Researcher: The target is a DUF6848 domain-containing protein from Eubacteriales, possibly a single domain of it: MEDKSKEKSLKVEELKKKYGKLYEIKTEIEPRGEYETVAMLFYFKKPKTSSFNRYIRDMSKDSIRAMNNFVRDNIIEEQLEEIESQLEKYPALGLGVGEKLLSMLGLPKTTNFKLL

The starting design is a 94-residue minibinder: SIELKMELIEYLNELLAKYNPVAAKAFDYQSNIILSLYQRVIDDGDDGDDGDDGDDRDEQLSIIMAMFTSLIKSMIKLLKQEIEKEKKKKKKHH

Modelled complex:
Amino acid sequence: MEDKSKEKSLKVEELKKKYGKLYEIKTEIEPRGEYETVAMLFYFKKPKTSSFNRYIRDMSKDSIRAMNNFVRDNIIEEQLEEIESQLEKYPALGLGVGEKLLSMLGLPKTTNFKLL
Amino acid sequence: SIELKMELIEYLNELLAKYNPVAAKAFDYQSNIILSLYQRVIDDGDDGDDGDDGDDRDEQLSIIMAMFTSLIKSMIKLLKQEIEKEKKKKKKHH
Repeated sequence: MEDKSKEKSLKVEELKKKYGKLYEIKTEIEPRGEYETVAMLFYFKKPKTSSFNRYIRDMSKDSIRAMNNFVRDNIIEEQLEEIESQLEKYPALGLGVGEKLLSMLGLPKTTNFKLL
Repeated sequence: SIELKMELIEYLNELLAKYNPVAAKAFDYQSNIILSLYQRVIDDGDDGDDGDDGDDRDEQLSIIMAMFTSLIKSMIKLLKQEIEKEKKKKKKHH
């Protein structure tokens, strides 16, 4: 029963002034229906090509960690500590949020990165 | 082989989708990224890069294989966690 703590949500208009365009990602973590659904709302900057290149480099080592790092790279500063704790609690959280972030980039045909 | 890794990825993803469809979608997206990179490496090798990148291509293919292997390991790890979570739900019920 955390309904009252959710009313301390961030003021989106102030965040838009600080970061410019924001990307809102809503996610729900459901442990198969017997427990409380955990709904989360996170705001992201548009990922830069350098962040995507880091993600590609990281994938050969640990694909879940690669996605979590991509998410950490791009979340607004105000939510970094919150998402860090949730990433530890819910291993699939970074995968879901990161997939949506990656889809914002698309798979760019004009990216001229070379695999190292 | 890459074909065997792709078959395994598809199988694991079908299993994982029963437990966590969000994760299954994310792993499918990751596999498509790796396939796209693989296709670029193959296409560059065939398009007459006249031998100046030979060592780079072998290294790129090695990295591609590591990406597939890492993806498979991550899928197995999460699938095990989801199966264990399901077992605990059944025991904890009574």

How does it sit?

Modeller: All the structures and binding outcomes here are computed, not measured. From binder helix 2, K25, A26, F27 and Y29 cover target I64, L95, E99 and L102. Binder Q30 hydrogen-bonds to target Y55, while I34 and L37 meet target I56, M59, F113 and L115. From helix 3, M67 lies against target I56, M59 and S60, S70 hydrogen-bonds to the target backbone at M59, D62 and S63, and S74 bonds to target S63.

Researcher: What does I63Q+K89Y do in the first trial?

Modeller: Predicted affinity is higher, so this becomes the template, the best design so far, on which further substitutions are made. In helix 3, I63 touched target L116, and Q63 reaches L115 too. K89 only grazed the target loop around R32, whereas Y89 rests against that arginine. Either substitution could be responsible.

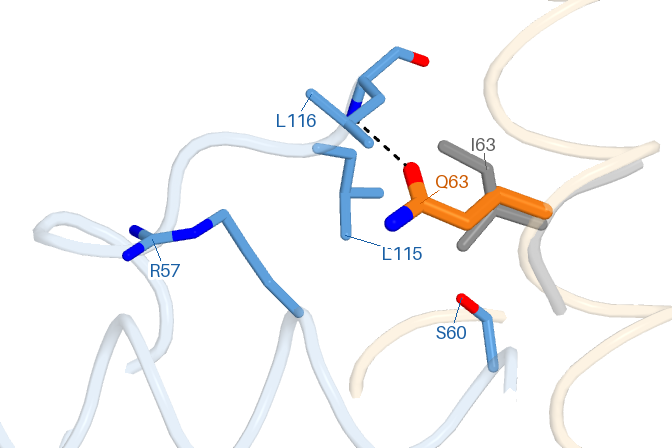
I63Q near target S60, L115 and L116, with the old side chain gray, the new one orange and target residues blue. The close-ups each come from a single predicted structure, whose polar contacts are dashed; the discussion ignores those that don't recur across predictions.

Researcher: And R40T+S70G?

Modeller: That is a predicted loss, so the template stays. R40 in helix 2 touched target T110 and T111, but T40 has no lasting contact. G70 lacks the hydroxyl that bonded to the target backbone, and binder M67 loses target I56. Glycine may also loosen the helix.

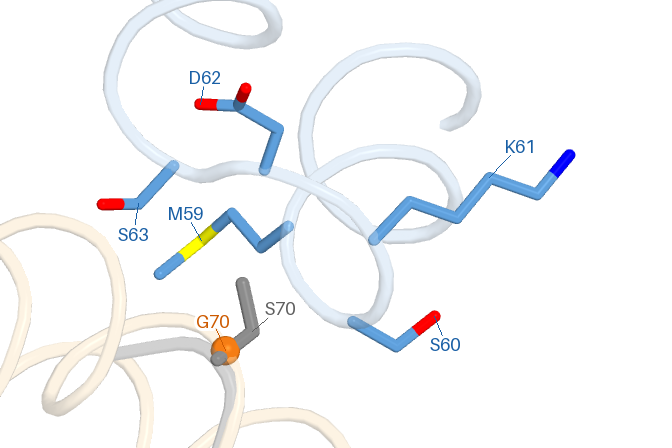
S70G beside target residues M59 through S63.

Researcher: What about A26E+S36N, both in helix 2?

Modeller: The pair is computed to be strongly unfavorable, with no reliable placement of the binder. A26 sat against target L95, while S36 had no regular partner. Glutamate may be too large there, or repelled by target E99, though its effect is not isolated.

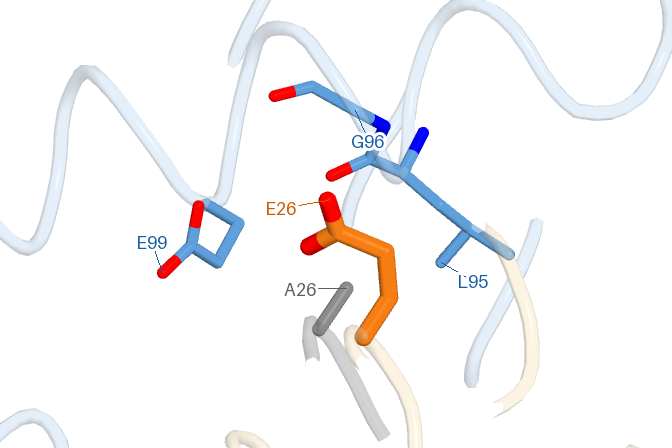
A26E with target L95, G96 and E99.

Researcher: How does L37I+S74N fare?

Modeller: Predicted affinity is far lower, and the binding mode becomes uncertain. Binder L37 touched target F113, and S74 bonded to target S63 while resting on I64. Isoleucine branches closer to the backbone and asparagine is longer than serine, so either might spoil a close fit.

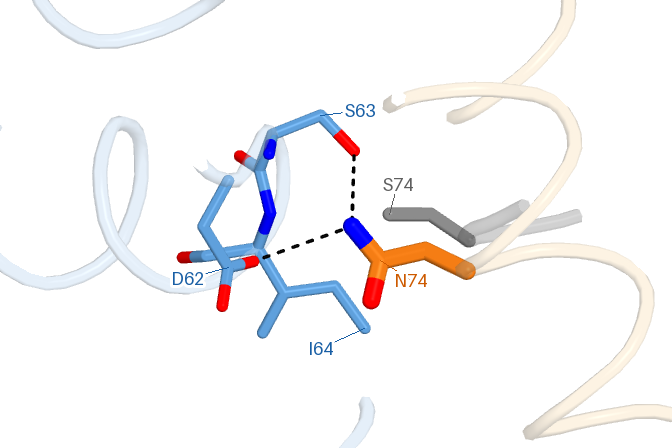
S74N with target D62, S63 and I64.

Researcher: What happens with S70D+L71V in helix 3?

Modeller: It is predicted to weaken binding sharply, and no convincing complex emerges. S70 bonded to the target backbone at M59, K61, D62 and S63, whereas L71 only brushed target S63. Charged aspartate cannot donate hydrogen bonds to backbone carbonyls, a plausible cause, although valine also suits helices less well than leucine.

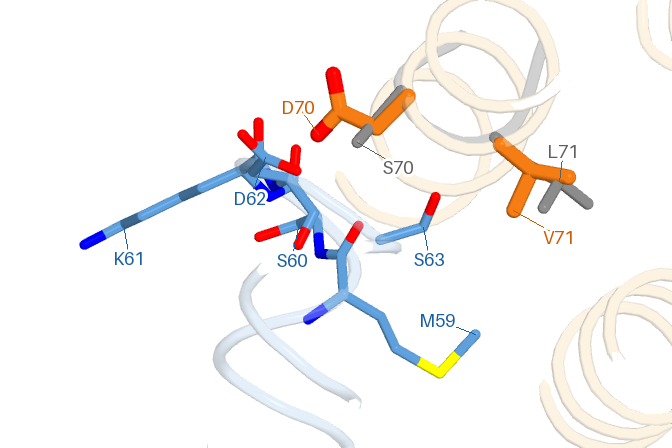
S70D+L71V laid onto the earlier design's pose, beside target M59 through S63.

Researcher: And R40S+S74P?

Modeller: A large predicted loss, leaving no dependable pose. Serine is probably too short to replace R40 against target T110 and T111. Proline removes the hydroxyl that bonded to target S63 and may kink helix 3.

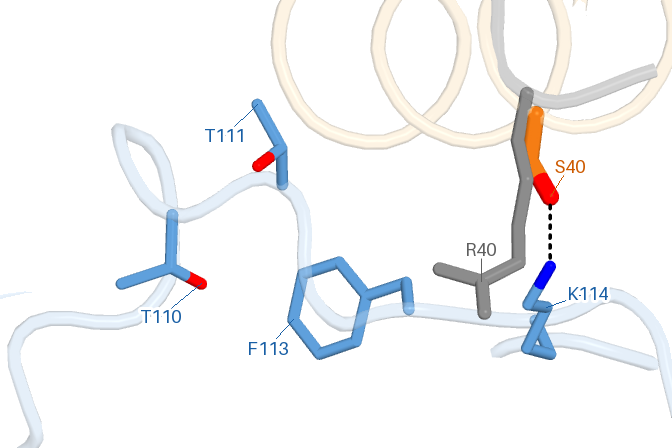
R40S with target T110, T111, F113 and K114.

Researcher: What does S74Y do alone?

Modeller: Predicted affinity is much lower, and the binder cannot be placed with confidence. Here position 74 is isolated. Tyrosine keeps a hydroxyl but carries it on a long ring, which suggests that the space beside target S63 and I64 suits a small side chain.

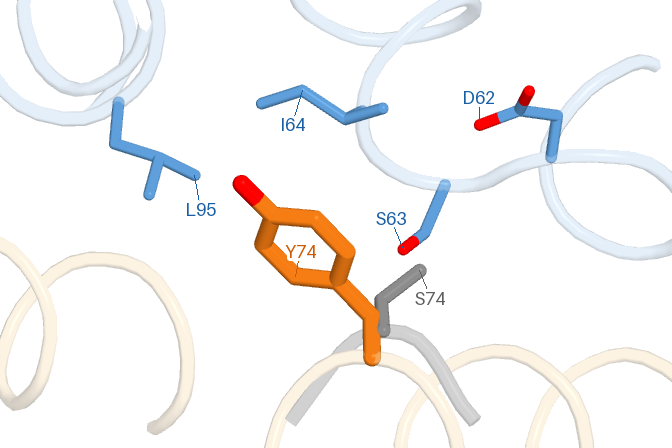
S74Y with target D62, S63, I64 and L95.

Researcher: How about A26S+I33M in helix 2?

Modeller: This is computed to be favorable and becomes the template. S26 keeps alanine's contact with target L95, adds a hydrogen bond to its backbone and touches target E99. Position 33 trades target L107 for the aromatic F52 and Y55. Meanwhile, binder Y29 loses target L107, and Q30 loses its bond to the target S63 backbone. The new contacts apparently outweigh these, but the trial does not separate the substitutions.

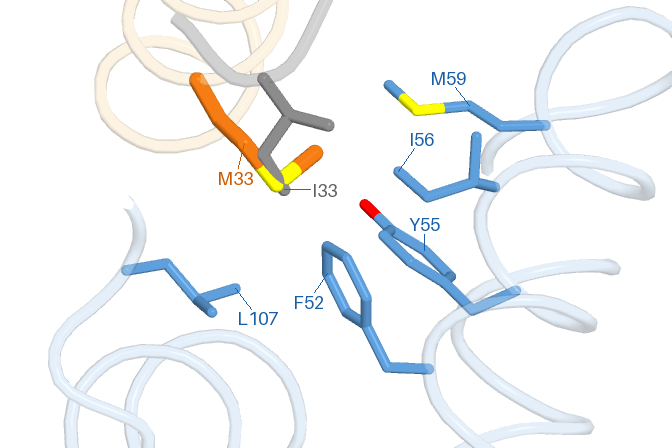
I33M among target F52, Y55, I56, M59 and L107.

Researcher: What comes of A23F?

Modeller: It is predicted to strengthen binding and is carried forward. A23 in helix 2 scarcely reached target L95, while phenylalanine lies across target P91, A92 and L95. Covering that nonpolar patch probably explains the gain.

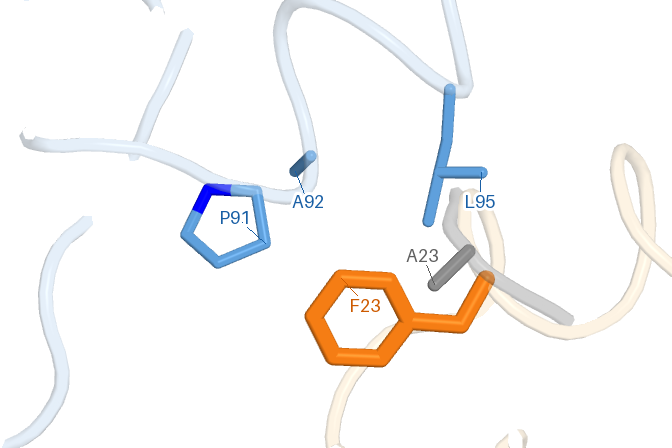
A23F with target P91, A92 and L95.

Researcher: And K25R+L71A?

Modeller: Predicted affinity is far lower. Arginine keeps the positive charge but not K25's contact with target E99, while A71, like leucine, only skims target S63. Binder L78 gains target I64, but helix 2 loses the S26 bond to target L95, the F27 contact with that leucine, and the Q30 bond to target Y55. Either substitution may have shifted how the helices sit.

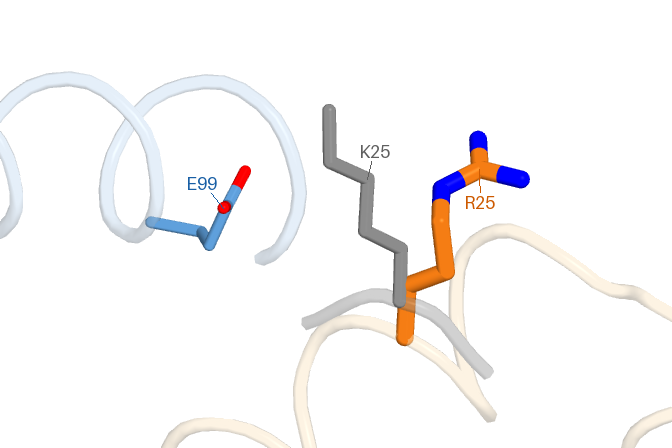
K25R beside target E99.

Researcher: What does Q30I+E86Q give?

Modeller: A large predicted loss. Isoleucine still touches target M67 but cannot make glutamine's hydrogen bond to target Y55. Position 86 in helix 3 has no stable contact before or after, so the missing bond is the likelier cause, though unproven.

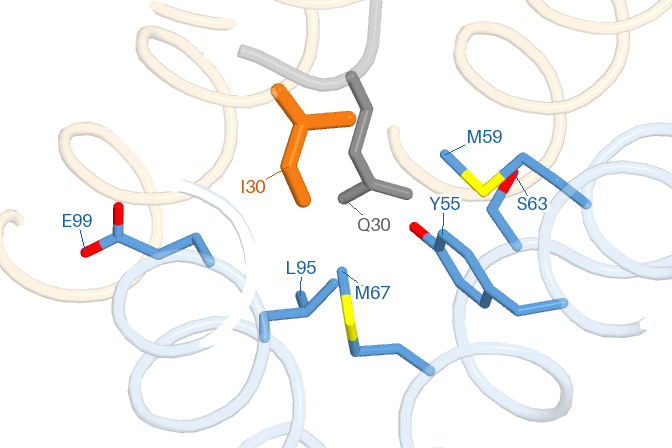
Q30I among target Y55, M59, S63 and M67.

Researcher: How does M33F+A66Y compare?

Modeller: It is computed to be unfavorable. F33 keeps methionine's contacts with target Y55, I56 and M59 but swaps F52 for L107. Y66 in helix 3 touches target S60, as alanine did. Binder S70 gains a bond to the target K61 backbone and L78 meets target I64, yet Q30 loses its bond to target Y55. The added bulk may disturb that pairing.

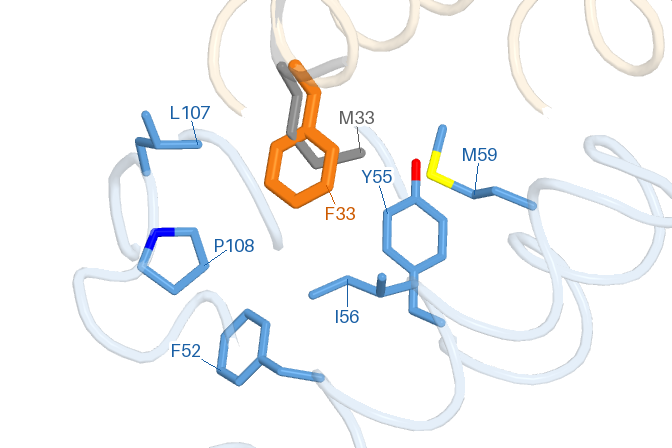
M33F among target F52, Y55, I56, M59 and L107.

Researcher: What about M33I+R40I?

Modeller: That brings a predicted gain and a new template. Position 33 returns to isoleucine, keeping target F52 and exchanging Y55, I56 and M59 for L102 and P108. R40 had no persistent contact in the outgoing template, whereas I40 lies along target P108, K109 and T110. Binder L37 also gains target P108, and S74 adds a bond to the target S63 backbone. Together, the substitutions seem to seat helix 2 better against the target loop.

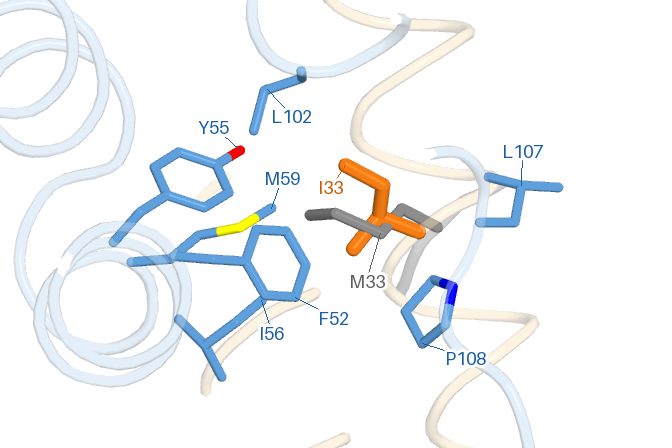
M33I among target F52, Y55, I56, M59, L102 and P108.

Researcher: And S26W?

Modeller: It is predicted to weaken binding greatly, with no trustworthy pose. Serine fitted against target L95 and bonded to its backbone. Tryptophan removes that hydroxyl and probably needs more room than there is.

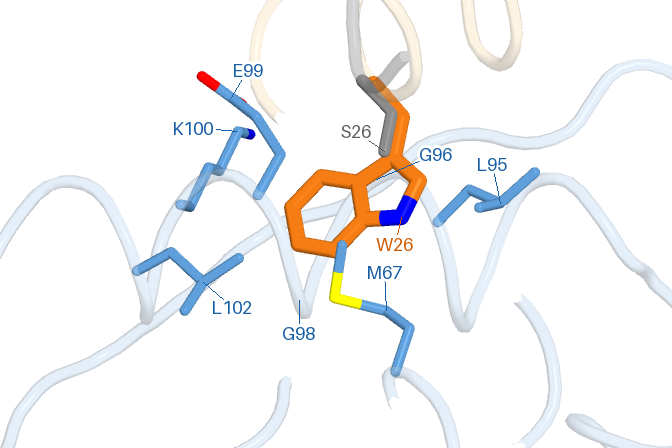
S26W laid onto the earlier design's pose, near target M67, L95, G96 and E99.

Researcher: What follows from I34M+S74D?

Modeller: The pair is computed to be highly unfavorable, and the binder's placement is unresolved. I34 in helix 2 rested on target M59, and S74 bonded to both the side chain and backbone of target S63. Aspartate may be poorly accommodated, as the other replacements of S74 suggest, but methionine could contribute.

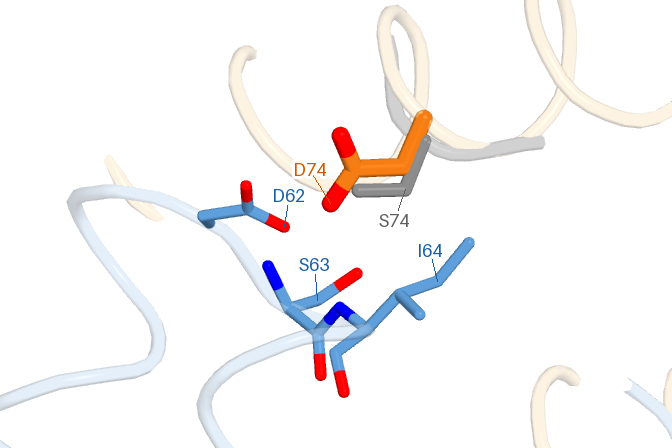
S74D laid onto the earlier design's pose, beside target D62, S63 and I64.

Researcher: How does N20I+E86Q turn out?

Modeller: Predicted affinity is much lower, and no clear binding mode remains. N20, in a binder loop, hardly met target A92, and E86 only grazed target R32. Such faint contacts do not explain the result.

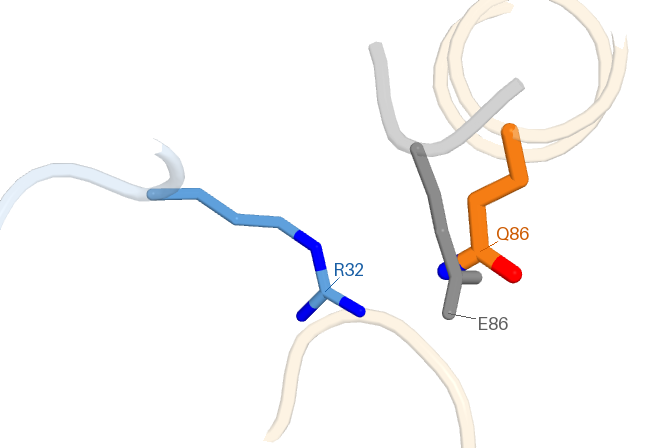
E86Q beside target R32.

Researcher: Which design is best overall?

Modeller: The template left by M33I+R40I: SIELKMELIEYLNELLAKYNPVFAKSFDYQSNIILSLYQIVIDDGDDGDDGDDGDDRDEQLSQIMAMFTSLIKSMIKLLKQEIEKEKKYKKKHH

Relative to the start it carries A23F+A26S+R40I+I63Q+K89Y, with position 33 back at isoleucine. Its predicted affinity is far higher, and its interface is modelled confidently.

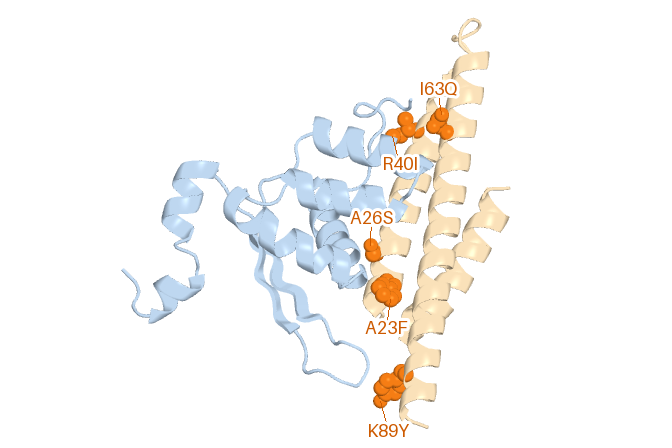
The final complex, with the target pale blue, the binder pale orange and side chains that differ from the start as orange spheres.

Researcher: So what does this target want from a binder?

Modeller: The predictions favor nonpolar packing around closely fitted hydrogen bonds. On helix 2, that means an aromatic F23 over target P91, A92 and L95, F27 against target I64 and L95, and aliphatic I33, L37 and I40 around target P108. Helix 3 adds M67 against target I56. The favored polar residues are Q30, reaching target Y55, and small serines: S26 at the target L95 backbone, and S70 and S74 around target S63. Q63 and Y89 helped as a pair, but neither is among the final design's main contacts.

The predictions argue against bulky rings at binder positions 26 and 74, each unfavorable alone. Paired substitutions suggest, less firmly, avoiding acidic residues in place of S26, S70 or S74, and any change that costs Q30 its bond to target Y55.